Scientist: The target is Fis, a bacterial DNA-binding protein. The site is a helical surface with an adjoining loop, and the binder is a nanobody, numbered sequentially along its chain.

Target: MLEQQRNPADALTVSVLNSQSQVTNKPLRDSVKQALRNYLSQLDGQDVNELYELVLAEVEHPMLDMVMQYTRGNQTRAATMLGINRGTLRKKLKKYGMG

Starting nanobody: EVQLLESGGGLVQAGDSLRLSCAASGRTSYVGNMGWFRQAPGKEREFVAAISLNGRSTYYADSVKGRFTISRDNAKNTVYLQMNSLKPEDTAIYYCAAMSPFNSGSLRVESNYRYWGQGTQVTVSS

Predicted starting complex, target first:
């Protein structure tokens, strides 16, 4: 469901339900590891040759979506906020059909 | 880009069997759990069957249990729906769908599926 962010990157967390249906916060990096562990365990020897892009897109797409919402569509402000140049941002937005 | 293409639909009589196929093409690494949904005229689309990425878990709607069997061949990027003992009530457009490989949500829930085929018509006459 919806994630909360705190101070620096070590404070990035994901709200999850535990076995008692209580909401707790789990570091984003641990959630990524868990998703990858689950995915890799299901491959059973299948070839995978795009894993880097597959994982990156799962994080990058929602990050761009949220930053563009936050900046109300202002690509210059979004690029500054993301720490990338505007041309790079434009290419990424086009990649996900957002541009 | 992921594309799903259904085949094997047609007109059959009650009691007959049909086998549907759904071939995934393009970026097939983006394809996780897969399922079949169907939509009869004038009705909402409903869950039929689903299979996990590794093929070990299968799920069926109550109305098709014991008659339909889902399977997959990951070497061919294809999922199959074997439909036995067909009834007029099975008449519908059958859609193949796939989830993202990282989506751990219910395989029965339509909104968890990211990629969709255009559907294949199955008509069962009495």
């Amino acid at each position: 469901m919806l994630e909360q962010q705190r101070n620096p990157a070590d404070a990035l967390t994901v709200s999850v339900l535990n076995s008692q249906s209580q909401v707790t916060n789990k570091p984003l990096r641990d959630s990524v590891k868990q998703a990858l562990r689950n995915y890799l365990s299901q491959l059973d020897g299948q070839d995978v040759n795009e894993l880097y892009e597959l994982v990156l897109a799962e994080v990058e797409h929602p990050m761009l979506d949220m930053v563009m919402q936050y900046t109300r569509g202002n690509q210059t402000r979004a690029a500054t906020m993301l720490g990338i140049n505007r041309g790079t941002l434009r290419k990424k937005l086009k990649k996900y059909g957002m541009g | 880009e992921v594309q799903l293409l259904e085949s094997g639909g047609g007109l059959v009589q009650a009691g007959d069997s049909l086998r549907l196929s759904c071939a995934a093409s393009g970026r097939t690494s983006y394809v996780g759990n897969m399922g079949w949904f169907r939509q009869a005229p004038g009705k909402e689309r409903e869950f039929v069957a689903a299979i996990s990425l590794n093929g070990r878990s299968t799920y069926y709607a109550d109305s098709v249990k014991g008659r339909f069997t889902i399977s997959r061949d990951n070497a061919k990027n294809t999922v199959y729906l074997q439909m036995n003992s067909l009834k007029p009530e099975d008449t519908a457009i059958y859609y193949c769908a796939a989830m993202s490989p990282f989506n751990s949500g219910s395989l029965r829930v339509e909104s968890n599926y990211r990629y969709w085929g255009q559907g294949t018509q199955v008509t069962v006459s009495s």

Colleague: All structures and binding outcomes here are computed, and none is measured.

Scientist: The binder's Arg56, in CDR2, forms a salt bridge with the target's Asp44. Would Arg56→Lys hurt its grip?

Colleague: No, predicted binding holds steady, and Arg56 stays. Lysine hardly reaches Asp44, which suggests this bridge contributes little.

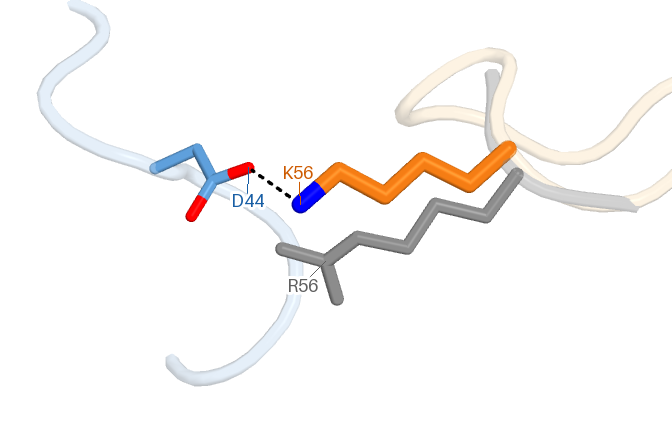
Arg56→Lys beside Asp44, with the old side chain gray, the new one orange and target residues blue. The close-ups each come from a single predicted structure, whose polar contacts are dashed; a bond that most other predictions lack is treated as absent in the text.

Scientist: Ser100, in CDR3, hydrogen-bonds to the target's Glu58. How does Ser100→His stack up against the best design so far?

Colleague: Ahead in the predictions, so it is carried forward. Histidine keeps the hydrogen bond and also rests against Glu58, and that added packing probably helps.

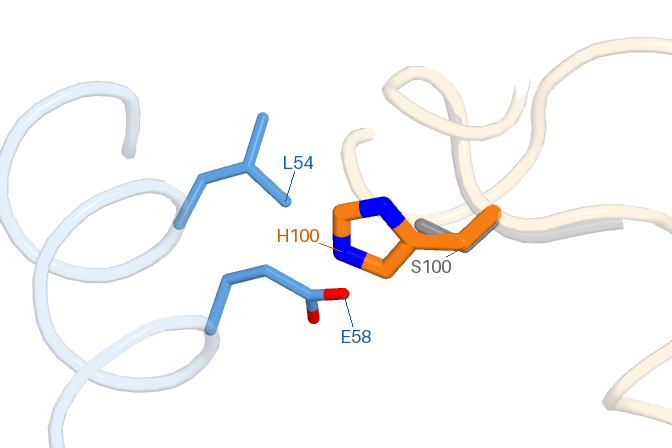
Ser100→His near the target's Leu54 and Glu58.

Scientist: Tyr30, in CDR1, touches the target's Leu54, while Phe102, in CDR3, contacts its Ala35, Leu36, Tyr39, Leu54, Val55 and Glu58. True or false: with Tyr30→Phe and Phe102→Asp, the nanobody binds less well.

Colleague: True, predicted binding is far weaker, with no reliable pose. I suspect the aspartate, which would put a charge in a largely hydrophobic patch near the target's Glu58, but the mutations come together.

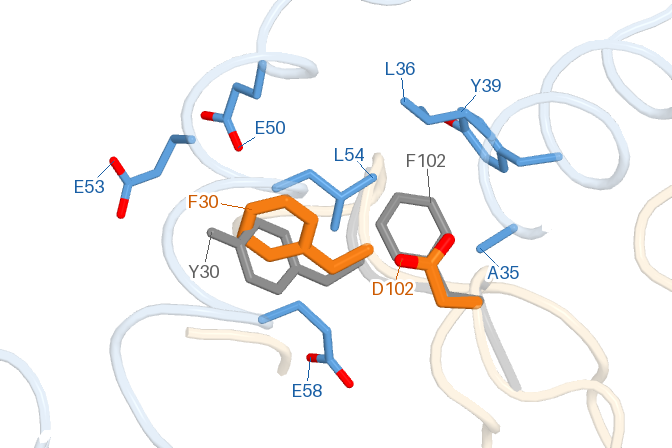
Phe102→Asp and Tyr30→Phe laid onto the earlier pose, near the target's Ala35, Tyr39 and Leu54.

Scientist: Ser29 grazes the target's Asn49, Glu50 and Leu54, and Pro101 lies against its Tyr39 and Leu54. Describe how the variant with Ser29→His and Pro101→Tyr binds.

Colleague: Far more weakly than the best design so far, by prediction, and its placement is uncertain. Both side chains grow, so either might crowd the interface.

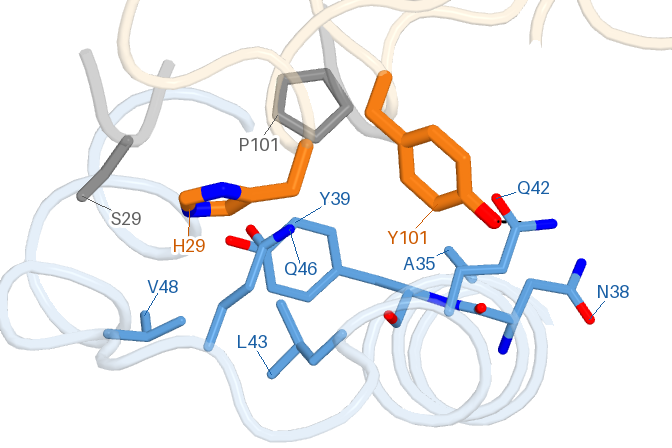
Pro101→Tyr and Ser29→His with the target's Tyr39, Gln42 and Val48.

Scientist: Asn54, in CDR2, touches the target's Gln42, and Arg114, in CDR3, forms a salt bridge with its Glu58. Would Asn54→Ser with Arg114→Tyr hurt?

Colleague: Yes, modelled binding weakens. Ser54 keeps the contact and adds a backbone hydrogen bond to Gln42, and framework Asn74 gains a hydrogen bond to the target's Gln46. Tyr114 has no lasting contact, so the lost charge pair may outweigh those gains.

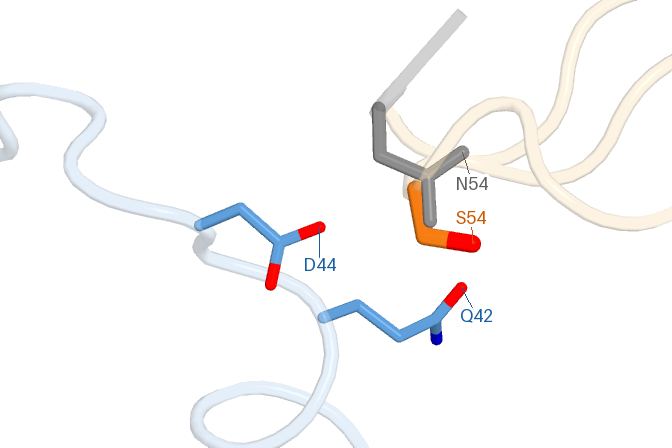
Asn54→Ser near the target's Gln42 and Asp44.

Scientist: Leu53, in CDR2, rests on the target's Tyr39 and Gln42, and His100 bonds to its Glu58. How do Leu53→His and His100→Leu compare with the best design so far?

Colleague: Far behind in the predictions, without a dependable pose. Leucine cannot supply the hydrogen bond to Glu58, and histidine is more polar than the leucine it replaces. Either could matter.

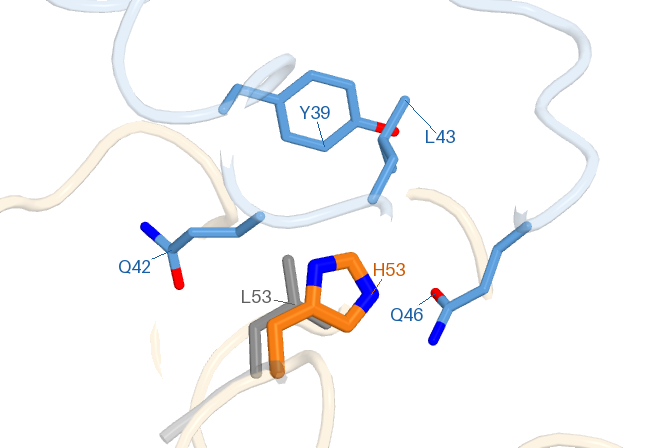
Leu53→His near the target's Tyr39 and Gln42.

Scientist: His100 and Arg114 both hold the target's Glu58. True or false: His100→Thr with Arg114→Tyr loosens the binding.

Colleague: True, it is predicted to be far weaker, and no pose is trustworthy. Replacing both partners of Glu58 at once plausibly removes an anchor.

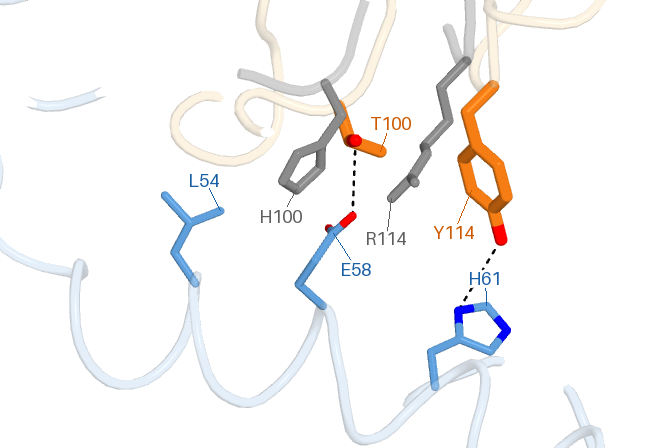
His100→Thr and Arg114→Tyr around the target's Leu54, Glu58 and His61.

Scientist: Leu53 lies on the target's Tyr39 and Gln42, and Phe102 fills the hydrophobic patch. Describe binding with Leu53→Val and Phe102→Tyr.

Colleague: It is expected to be much weaker, with no convincing placement. Valine may fall short, or the tyrosine hydroxyl may be buried without a partner.

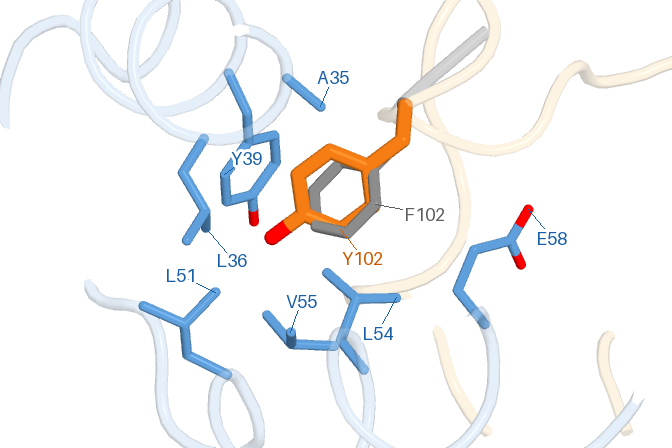
Phe102→Tyr laid onto the earlier pose, among the target's Leu36, Tyr39, Leu51 and Val55.

Scientist: Would Leu53→Met alone, at that same contact with Tyr39 and Gln42, hurt the grip?

Colleague: No, predicted binding is about level, so Leu53 stays. Methionine touches both residues, and apparently offers a comparable nonpolar surface.

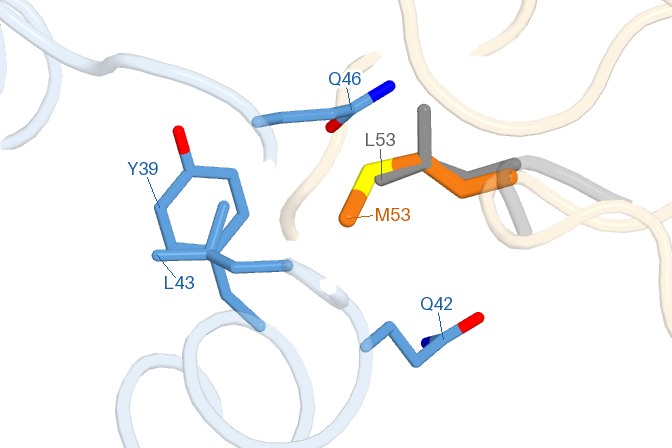
Leu53→Met beside the target's Tyr39 and Gln42.

Scientist: Asn54 touches the target's Gln42, and Phe102 spans the patch. How does the variant with Asn54→Tyr and Phe102→Val stack up?

Colleague: Behind, by prediction. Tyr54 additionally reaches the target's Leu43 and Gln46, but Val102 loses its Leu54 and Glu58. Nearby contacts shift too, with the binder's Leu53 trading packing on Gln42 for a backbone hydrogen bond. Valine may be too short, though tyrosine could share the blame.

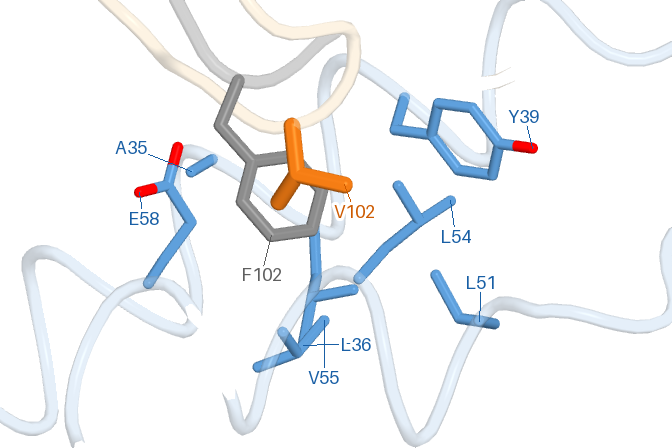
Phe102→Val near the target's Ala35, Leu36, Tyr39 and Val55.

Scientist: Pro101 touches the target's Tyr39 and Leu54, while Ser104 has no stable contact. True or false: Pro101→Ala with Ser104→Thr binds less well than the best design so far.

Colleague: False, predicted binding improves, and both are kept. Ala101 preserves the proline's contacts, and Thr104 meets the target's Asn38. Threonine's extra methyl or a freer backbone might explain the gain.

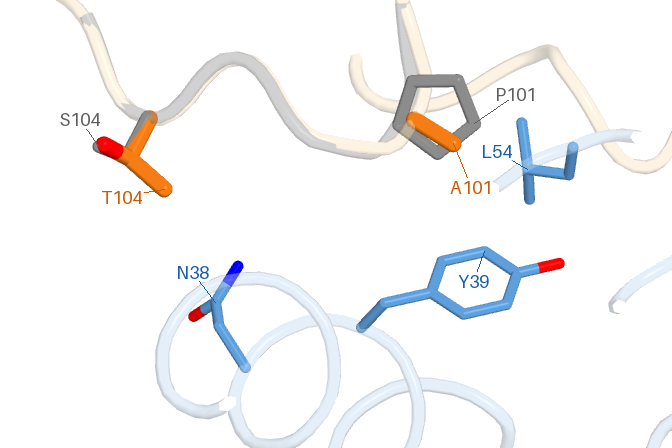
Pro101→Ala and Ser104→Thr with the target's Asn38, Tyr39 and Leu54.

Scientist: Ala101 now sits against the target's Tyr39 and Leu54. Describe how Ala101→Asp binds.

Colleague: Far more weakly in the model, which finds no reliable pose. A carboxylate would probably shed water against those side chains and get little in return.

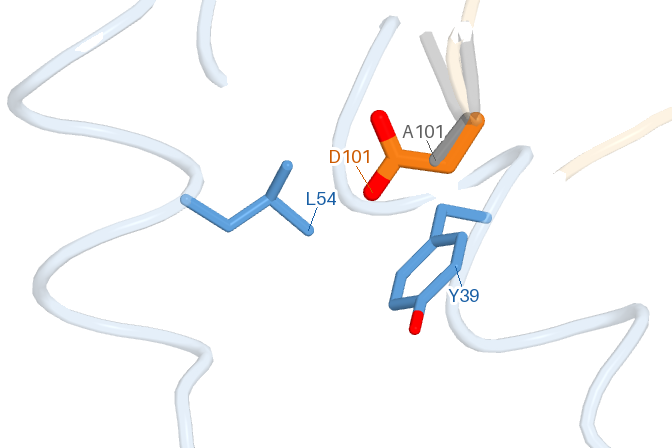
Ala101→Asp laid onto the earlier pose, beside the target's Tyr39 and Leu54.

Scientist: Leu53 still contacts the target's Tyr39 and Gln42. Would Leu53→Asn hurt?

Colleague: Yes, it weakens predicted binding. Asparagine keeps Gln42 but loses Tyr39. Since methionine is tolerated, this position seems to need nonpolar packing against the ring.

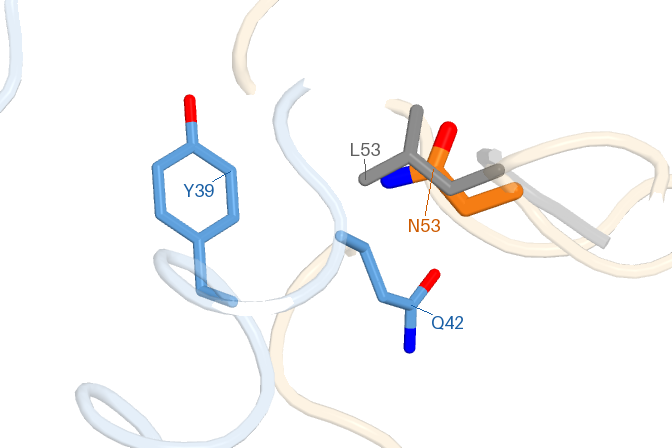
Leu53→Asn near the target's Tyr39 and Gln42.

Scientist: Tyr30 touches the target's Leu54, and Phe102 occupies the patch. How do Tyr30→Phe and Phe102→Leu stack up?

Colleague: Ahead, by prediction, and both are carried forward. Phe30 adds the target's Glu53. Leu102 keeps its Ala35, Tyr39, Leu54 and Val55 while releasing Leu36 and Glu58. Elsewhere Asn74 leaves the target's Gln46, but Ser29 hydrogen-bonds to its Glu50, His100 reaches its Leu54, and Thr104 its Ala35. Perhaps the smaller leucine lets the loops settle closer.

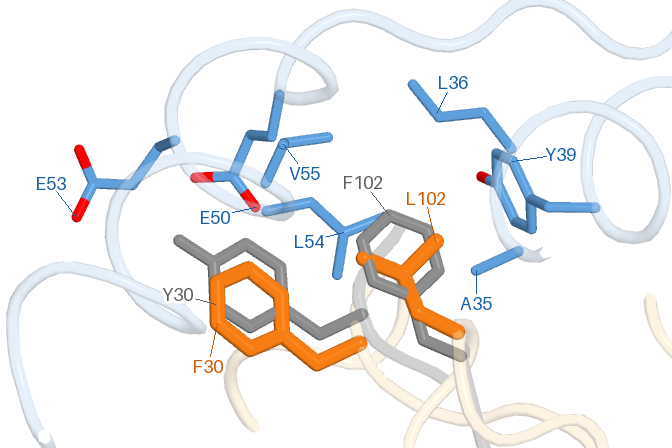
Phe102→Leu and Tyr30→Phe with the target's Ala35, Tyr39, Glu53, Leu54 and Val55.

Scientist: Ser29 bonds to the target's Glu50, and His100 touches its Leu54 and bonds to its Glu58. True or false: Ser29→His with His100→Lys weakens binding.

Colleague: True, and the predicted loss is large. His29 gives up Glu50 and touches the target's Val48. Lys100 forms a salt bridge with Glu58 but leaves Leu54, and Arg114 loses its own bridge. The lysine may simply displace the arginine, though either mutation could be responsible.

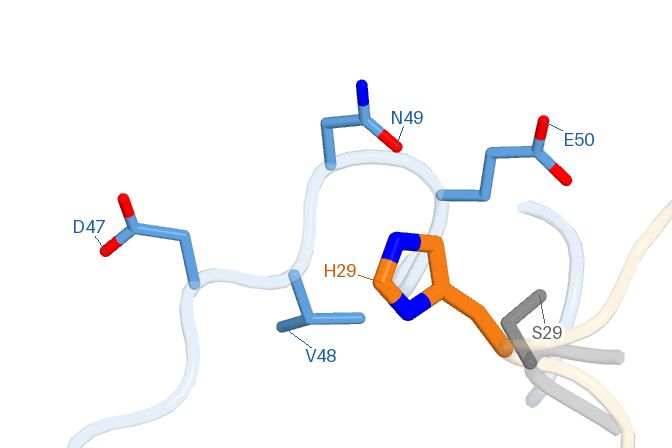
Ser29→His near the target's Val48, Asn49 and Glu50.

Scientist: His100 contacts the target's Leu54 and Glu58, and Leu102 sits in the patch. Describe binding with the reversions His100→Ser and Leu102→Phe.

Colleague: It is computed to be far weaker. Ser100 only brushes Glu58. Phe102 regains Leu36 and Glu58, yet Ser29 and Asn54 lose their hydrogen bonds to the target, and Thr104 leaves its Ala35. A wider reach at one position apparently does not ensure a better overall fit.

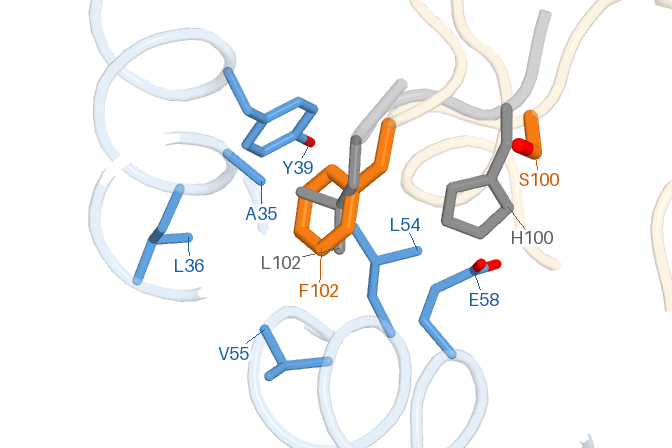
Leu102→Phe and His100→Ser with the target's Leu36, Tyr39, Leu54 and Glu58.

Scientist: Phe30 rests on the target's Glu53 and Leu54. Would Phe30→Tyr hurt?

Colleague: No, predicted binding is about the same, and Phe30 stays. Tyrosine keeps Leu54 and loses Glu53, while Leu102 picks up the target's Glu58. The hydroxyl seems to matter little, which points to Phe102→Leu as the source of that pair's earlier gain.

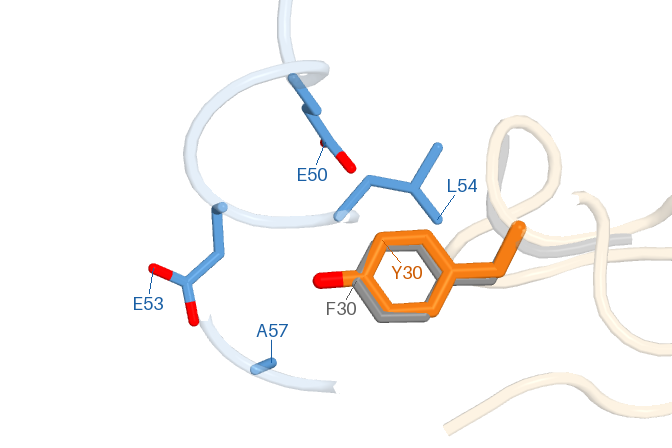
Phe30→Tyr near the target's Glu53 and Leu54.

Scientist: Which design is best overall?

Colleague: The one with Tyr30→Phe, Ser100→His, Pro101→Ala, Phe102→Leu and Ser104→Thr. It is predicted to bind far better than the start, with moderate confidence in the interface.

Final nanobody: EVQLLESGGGLVQAGDSLRLSCAASGRTSFVGNMGWFRQAPGKEREFVAAISLNGRSTYYADSVKGRFTISRDNAKNTVYLQMNSLKPEDTAIYYCAAMHALNTGSLRVESNYRYWGQGTQVTVSS

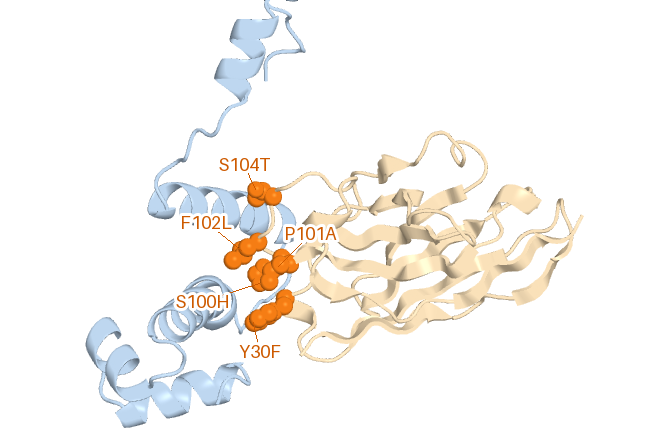
The final complex, with the target pale blue, the binder pale orange and the changed side chains as orange spheres.

Scientist: So what does this target want from a binder?

Colleague: The predictions favor nonpolar side chains over the target's Ala35, Tyr39, Leu54 and Val55. On the binder, that means leucine at 102, a small residue such as alanine at 101, leucine or methionine at 53, and phenylalanine or tyrosine at 30. Thr104 adds packing at the edge, though its share of the gain is uncertain.

They also favor polar partners for the target's acids: His100 and Arg114 at Glu58, and Ser29 and Arg27 at Glu50, although Arg27 is never varied. The bridge from Arg56 to the target's Asp44 looks less important.

They disfavor aspartate at 101 and asparagine at 53. With less certainty, because those mutations come in pairs, they also argue against aspartate, tyrosine or valine at 102, bulky residues at 29 or 101, and giving up either partner of Glu58.